# Side-chain swaps in a minibinder against CutA

The target is the divalent-cation tolerance protein CutA from Tsuneonella: MSLGAPALIWTPVDTAENARNLAISIVGSGLAACANVIGPIESHFVWKGAMQRSEEYGVLIKLDARTLDAAVAMVEELHVYDVPVVIGWRADSAPPATLAFLAYGLD

The starting design is an 87-residue minibinder: SAREEALRKMYEALGPARVLKVPSNALKVRFGGIEFVLMFSKSGRVYPTPDEPEAGEYSEEERRRWEEAAREAKAELERFIEEVLRR

Predicted complex (target, then binder):
């Protein structure tokens, strides 16, 4: 069996608890192998022409690229924000043990 | 919204004794002796995931027993969710 390719998803969330619950759920869905909750983070953005700053928590999701689009869609569907930032990307390299871990349960 | 309606239905059906916490778009519940996070999608679907309790050390035997109980409780909870949301 060929190994998959590595991929990642990043999404900020408003609180550590909401980030934790999202991480638990996306890994529990089987679409992602693991997720890290990172924070607090300081977010800077423009909203309605004004500079905004907020404290958020990032969820970094690590997965096989075969489920990337489905996982991005599920993260958006589960997110607390109406219009969240959810960004997924394929990674260029990972060692074979990491690739096997990310693909576990997909084959 | 569909999410708010599903959350309300699940909260009412589970009752206060089984609901541990009400974070945004989720319920933390105890069902069949297992803690779960119930996540609610924007379309109103409900996704239960067992949540390992915040506890001290687990022996390998305790973890195995927890995993078996969680699997059984999840199956029961999924059926309960289907019944509640069918109405």
């Amino acid at each position: 069996m060929s190994l998959g390719a590595p991929a990642l998803i990043w999404t900020p969330v408003d609180t550590a608890e909401n980030a934790r619950n999202l991480a638990i759920s996306i890994v529990g869905s089987g679409l992602a192998a693991c997720a890290n909750v990172i924070g607090p983070i300081e977010s800077h953005f423009v909203w309605k022409g004004a500079m905004q700053r907020s404290e958020e928590y990032g969820v970094l999701i690590k997965l096989d690229a075969r489920t990337l689009d489905a996982a991005v869609a599920m993260v958006e569907e589960l997110h607390v924000y109406d219009v969240p930032v959810v960004i997924g990307w394929r990674a260029d390299s990972a060692p074979p043990a990491t690739l096997a871990f990310l693909a576990y349960g997909l084959d | 919204s569909a999410r708010e309606e599903a959350l309300r239905k699940m909260y009412e059906a589970l009752g206060p004794a089984r609901v541990l916490k009400v974070p945004s778009n989720a319920l933390k519940v105890r069902f069949g002796g297992i803690e779960f996070v119930l996540m609610f999608s924007k379309s109103g679907r409900v996704y239960p995931t067992p949540d390992e309790p915040e506890a001290g050390e687990y022996s390998e035997e305790e973890r195995r027993r927890w995993e078996e109980a969680a699997r059984e409780a999840k199956a029961e909870l999924e059926r309960f969710i289907e019944e509640v949301l069918r109405r």

The site is largely helical, including target residues E17 to S25 and M74 to L78, and continues into the loop after L78. It offers nonpolar side chains, charged groups and exposed backbone. All structures and binding outcomes here come from computation, not measurement.

Swaps always refer to binder residues. Each variant is compared with the parent, the best design so far, and its swaps are kept only if it replaces that parent.

## Y47E + T49I

What happens when strand 4 takes both Y47E and T49I? The variant ranks far worse, with no reliable placement on the target. In the parent, Y47 lies against the target's M74 and L78, and T49 against its I24. Burying a charged glutamate on that nonpolar patch is a plausible cause, though T49I may contribute.

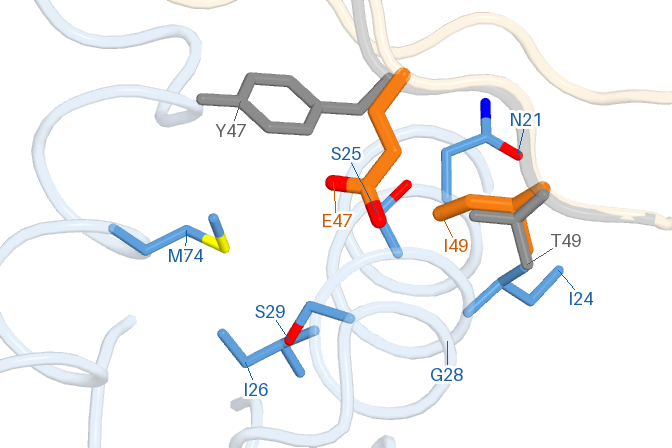
Y47E + T49I laid onto the parent's pose near target I24 and M74, with old side chains gray, new ones orange and target residues blue. Dashes in these pictures mark polar contacts in a single prediction; only those that persist from model to model count as bonds in the text.

## K42F

How does K42F fare in the loop after strand 3? It is predicted to bind far worse, and its position on the target becomes uncertain. The lysine hydrogen-bonds to the backbone of target E76, Y81 and D82, while also packing against E77 and pairing with its backbone. Phenylalanine has no side-chain donor, so it probably leaves those backbone oxygens unsatisfied.

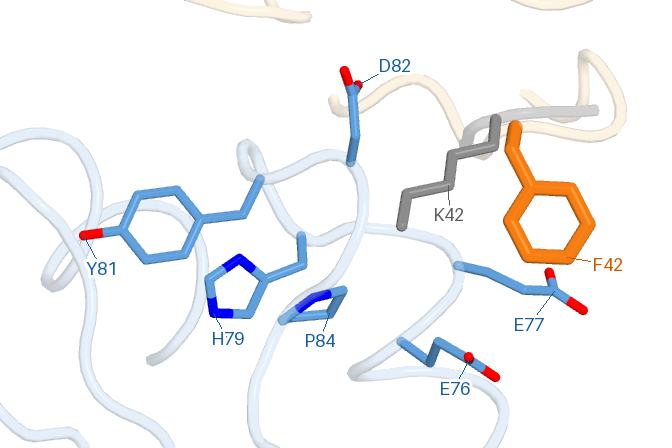
K42F beside target E76, E77, Y81 and D82.

## E57R

Does reversing a loop charge with E57R matter? The ranking hardly moves. Neither side chain keeps a contact with the target, which likely explains the indifference.

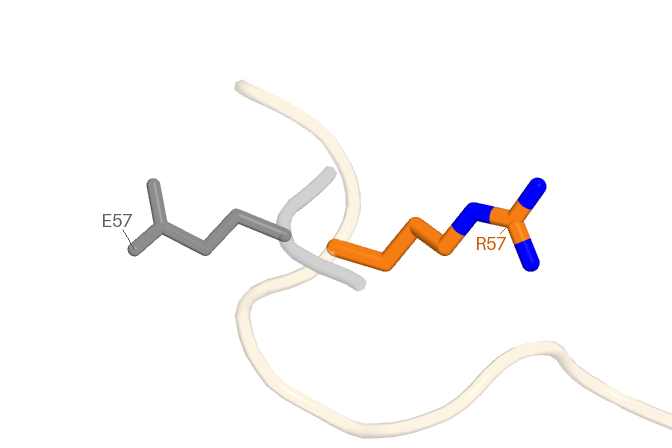
E57R, with no target residue close enough to show.

## R3I

What does R3I do in the first helix? This variant ranks worse. Arginine hydrogen-bonds to the backbone of target E77 and H79, whereas the short, nonpolar isoleucine makes no lasting contact. Binder S43 also loses its bond to target E77, and binder K42 trades the target's D82 backbone for that of H79. R3 seems to help hold this polar network in place.

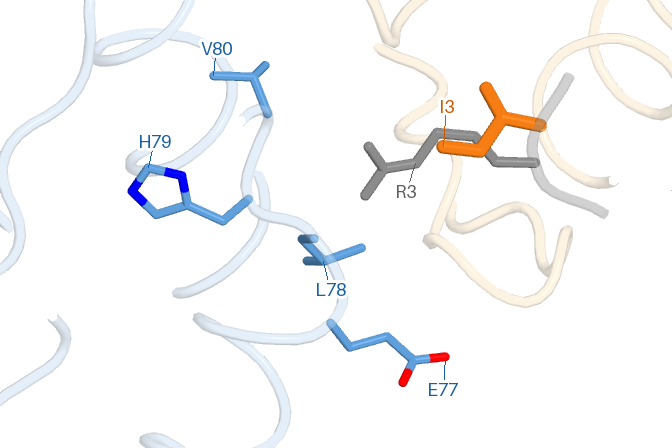
R3I near target E77, L78 and H79.

## Y47W

What comes of enlarging the strand 4 ring with Y47W? Predicted binding is about the same. Tryptophan covers target M74 and L78 just as tyrosine does, suggesting that the patch accepts a bigger ring without rewarding it.

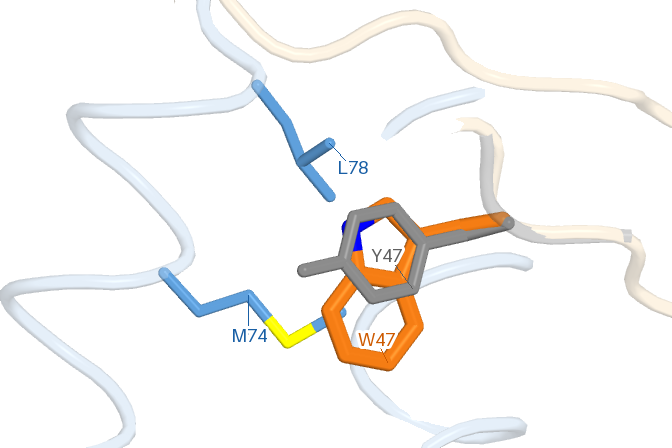
Y47W with target M74 and L78.

## K42P

How does the loop respond to K42P? The design ranks far worse and cannot be placed with confidence. Proline removes the amine that reaches the backbone of target E76, Y81 and D82. It also lacks a backbone NH and restricts the loop, which may disturb the pairing with target E77.

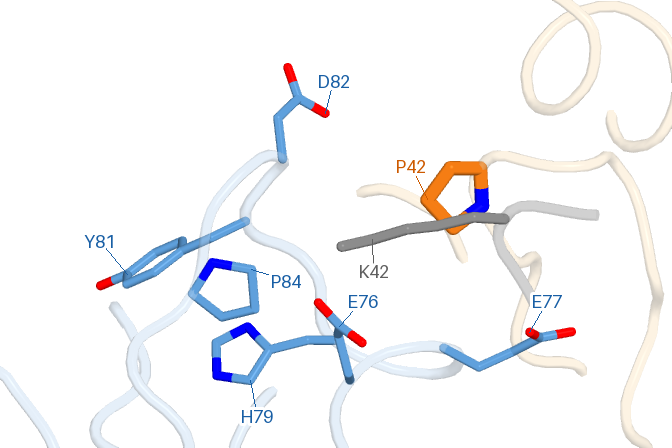
K42P beside target E76, E77, Y81 and D82.

## S41Q + D51E

What if two polar side chains grow, through S41Q and D51E? The pair is predicted to bind far worse, leaving no dependable pose. In the parent, S41 on strand 3 sits against target E77, and D51, in a loop, forms a salt bridge with target R20. Glutamine might crowd the first contact, or glutamate might misalign the second; this variant cannot separate the two.

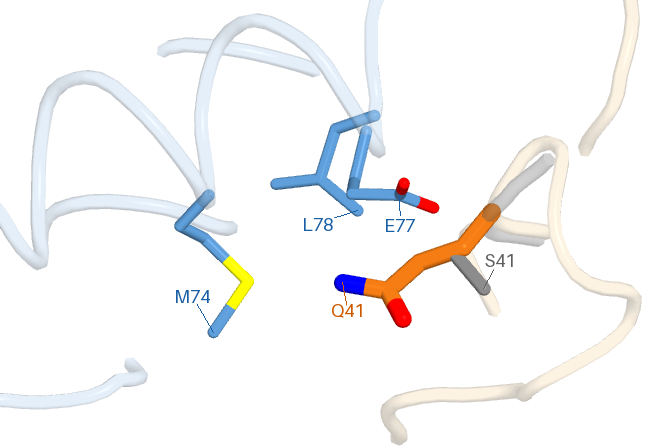
S41Q near target M74, E77 and L78.

## A26K + Y47W

What follows when A26K joins Y47W? The ranking is far worse, and no convincing complex emerges. A26, on strand 2, only grazes target N21. Since Y47W alone is neutral, suspicion falls on the lysine, which may be too long for the space that alanine occupies.

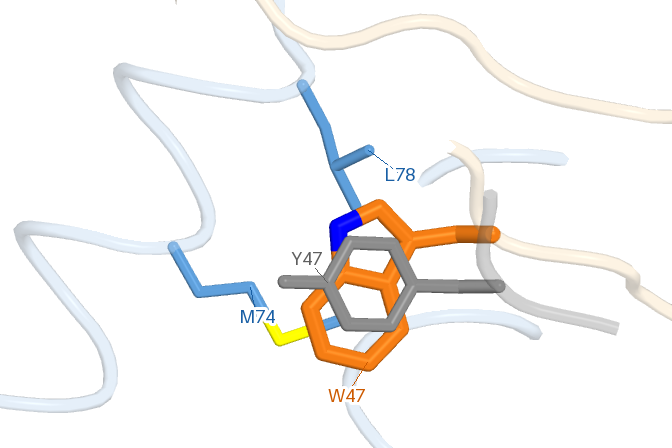
The Y47W swap of this variant, with target M74 and L78.

## V37L

What is the effect of V37L on strand 3? It is predicted to bind far better and becomes the parent. Leucine rests on target N21 and I24, as valine does. Meanwhile, binder K21 and P23 stop packing against target E17, and binder N25 loses its bond to the target's L78 backbone. The longer side chain may seat the sheet differently, but the contacts do not explain the gain.

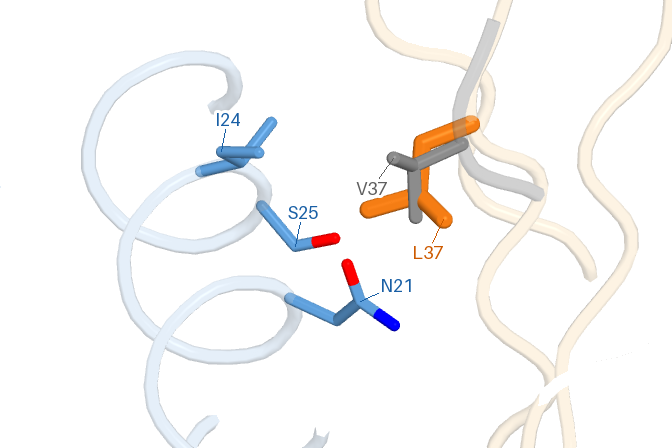
V37L with target N21, I24 and S25.

## G32D

How does the new parent take G32D? The variant ranks worse. Neither residue has a steady target contact at this loop position, so the interface offers no explanation. Glycine permits backbone angles that other residues find costly, and the loop may need that freedom.

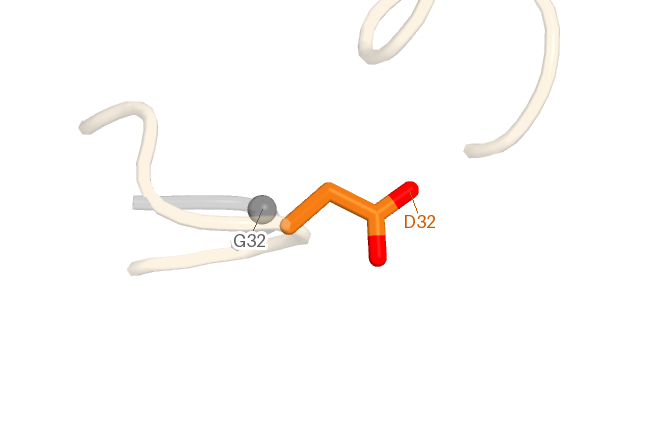
G32D, with no target residue near enough to draw.

## F40Y + K42L

Where do F40Y and K42L lead together? Predicted binding is far worse, with no trustworthy pose. F40, on strand 3, only brushes target L78, while leucine cannot make K42's side-chain bonds to the target backbone. The earlier swaps at 42 suggest that losing lysine is enough, but the added hydroxyl at 40 is not cleared.

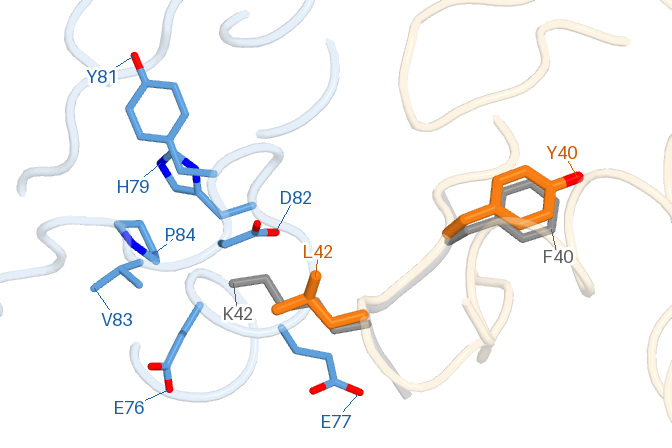
F40Y + K42L near target E76, E77, Y81 and D82.

## R3E

What about a charge reversal in helix 1, R3E? It ranks far worse. The arginine's bonds to the backbone of target E77 and H79 vanish, and binder K42 stops packing on E77. New bonds from binder N25 and K42 to the backbone of target L78 and H79, respectively, evidently do not compensate. Like isoleucine, glutamate cannot donate to backbone oxygens, and it may also be repelled by them and by target E77.

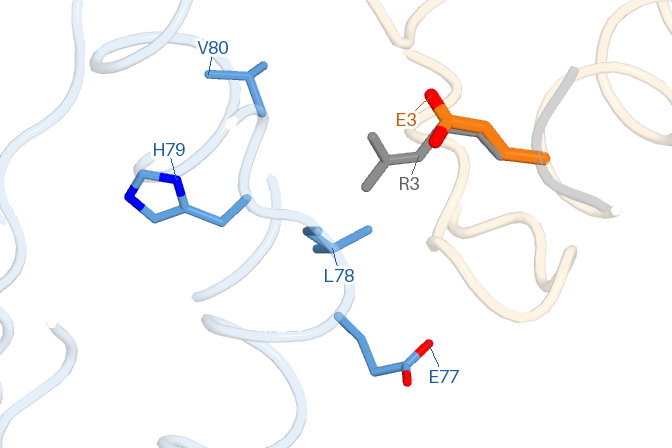
R3E near target E77, L78 and H79.

## P23F + K28N

What do P23F on strand 1 and K28N on strand 2 do together? The design ranks better, and both swaps pass into the new parent. Phenylalanine packs against target E17 and N21, which proline only skims. Asparagine makes no steady contact here, but removes a positive charge from beside target R20. Binder N25 also regains its bond to the target's L78 backbone. Fuller packing and less repulsion are both plausible, and neither is tested alone.

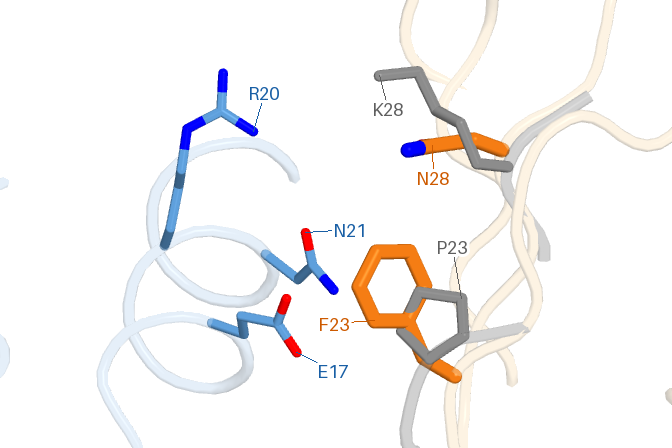
P23F + K28N with target E17, R20 and N21.

## Y47F

What changes when Y47F removes the hydroxyl? The variant ranks level with its parent. Phenylalanine still lies on target M74 and L78. With all three aromatic residues performing alike, the nonpolar ring appears to be what matters.

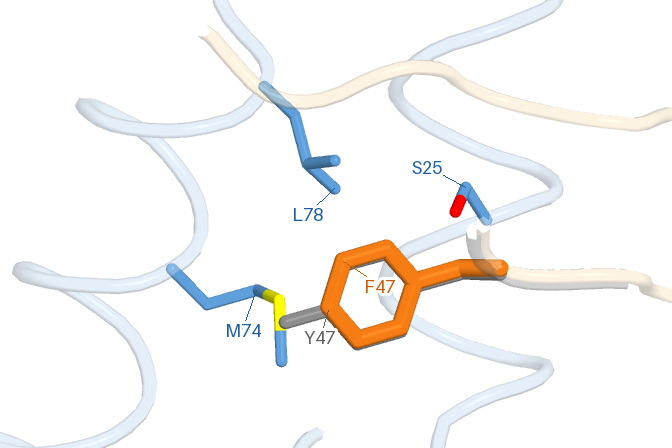
Y47F with target S25, M74 and L78.

## A26E + F40Y

How do A26E and F40Y fare as a pair? They are predicted to make binding far worse, and the pose is no longer credible. The parent's A26 and F40 make only glancing contact with target N21 and L78, respectively. Either swap could add bulk or polarity where the fold or interface has no room for it.

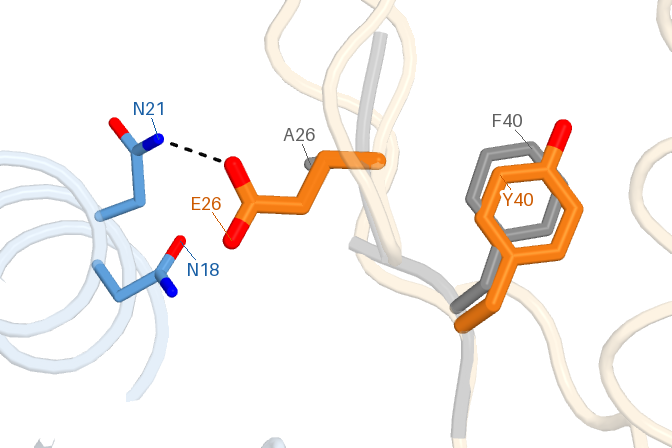
A26E + F40Y near target N18 and N21.

## K21M + A26L

What results from two nonpolar swaps, K21M and A26L? This variant ranks far worse and finds no reliable pose. Methionine cannot keep the salt bridge from binder K21, on strand 1, to target E17, and leucine enlarges position 26 beside target N21. Positive, negative and nonpolar replacements for A26 have all accompanied large losses, which points to size, although each came with another swap.

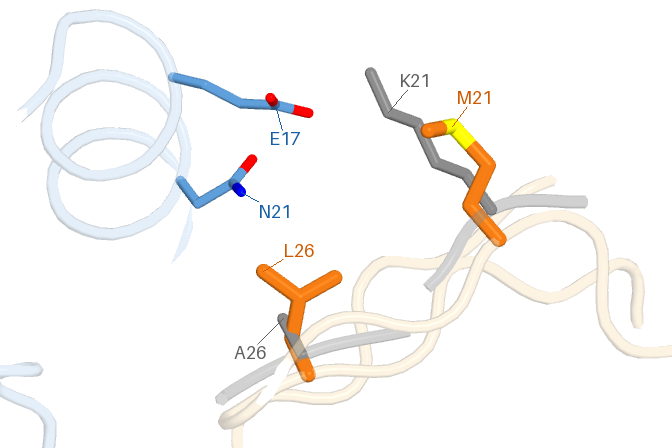
K21M + A26L near target E17 and N21.

## L37V + F80L

What happens when L37V restores valine alongside F80L in helix 2? The variant is predicted to bind better and becomes the parent. Valine keeps the packing on target N21 and I24, while neither residue at 80 steadily touches the target. Binder K42 gains a backbone hydrogen bond to target E77, and binder D51 forms its salt bridge with target R20 again. F80L might adjust the binder's core, or the preferred size at 37 might depend on the surrounding swaps. Neither change can be credited alone.

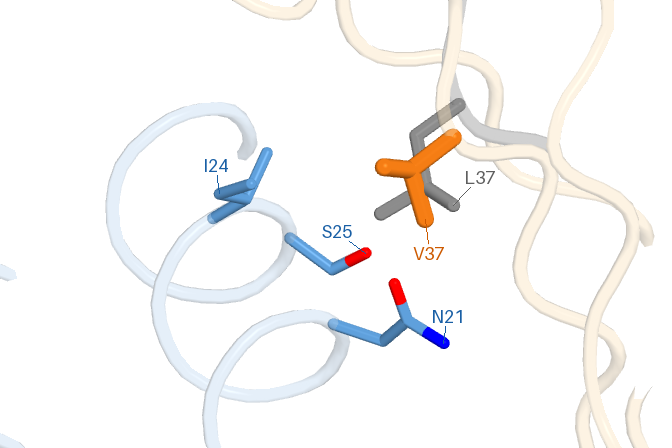
L37V with target N21, I24 and S25.

## What this target wants

The best design overall carries P23F + K28N + F80L relative to the start: SAREEALRKMYEALGPARVLKVFSNALNVRFGGIEFVLMFSKSGRVYPTPDEPEAGEYSEEERRRWEEAAREAKAELERLIEEVLRR

It ranks far better than the starting design, and its modelled interface is confident. In this model, binder N28 also hydrogen-bonds to target N21.

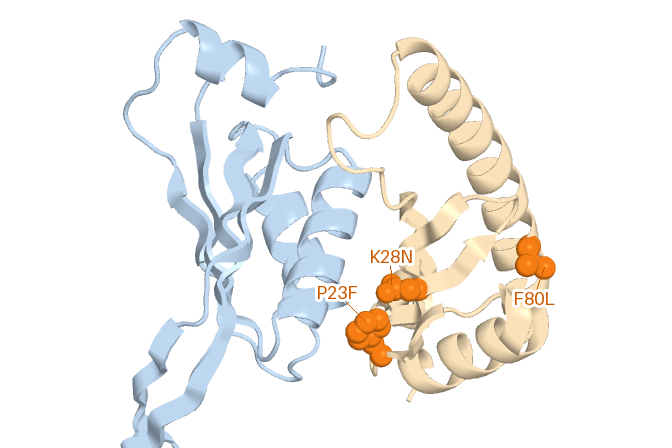
The final complex, with the target pale blue, the binder pale orange and side chains that differ from the start as orange spheres.

Most clearly, the predictions favor long, positively charged hydrogen-bond donors at binder positions 3 and 42, reaching the target backbone from E76 to D82. They also favor an aromatic ring at 47 over target M74 and L78, and valine or leucine at 37, depending on context, against target N21 and I24. Binder M39, never varied, packs on target N21, L22, S25 and L78.

With less certainty, since these swaps came in pairs, they favor a ring at binder 23, a neutral residue at 28, and keeping binder K21 and D51 opposite target E17 and R20.

The predictions argue against nonpolar residues at binder 3 or 42, an acid at 3, and aspartate in place of G32. Charge at 47, extra bulk at 26, and changes to F40 or S41 are also suspect, though none was tested alone.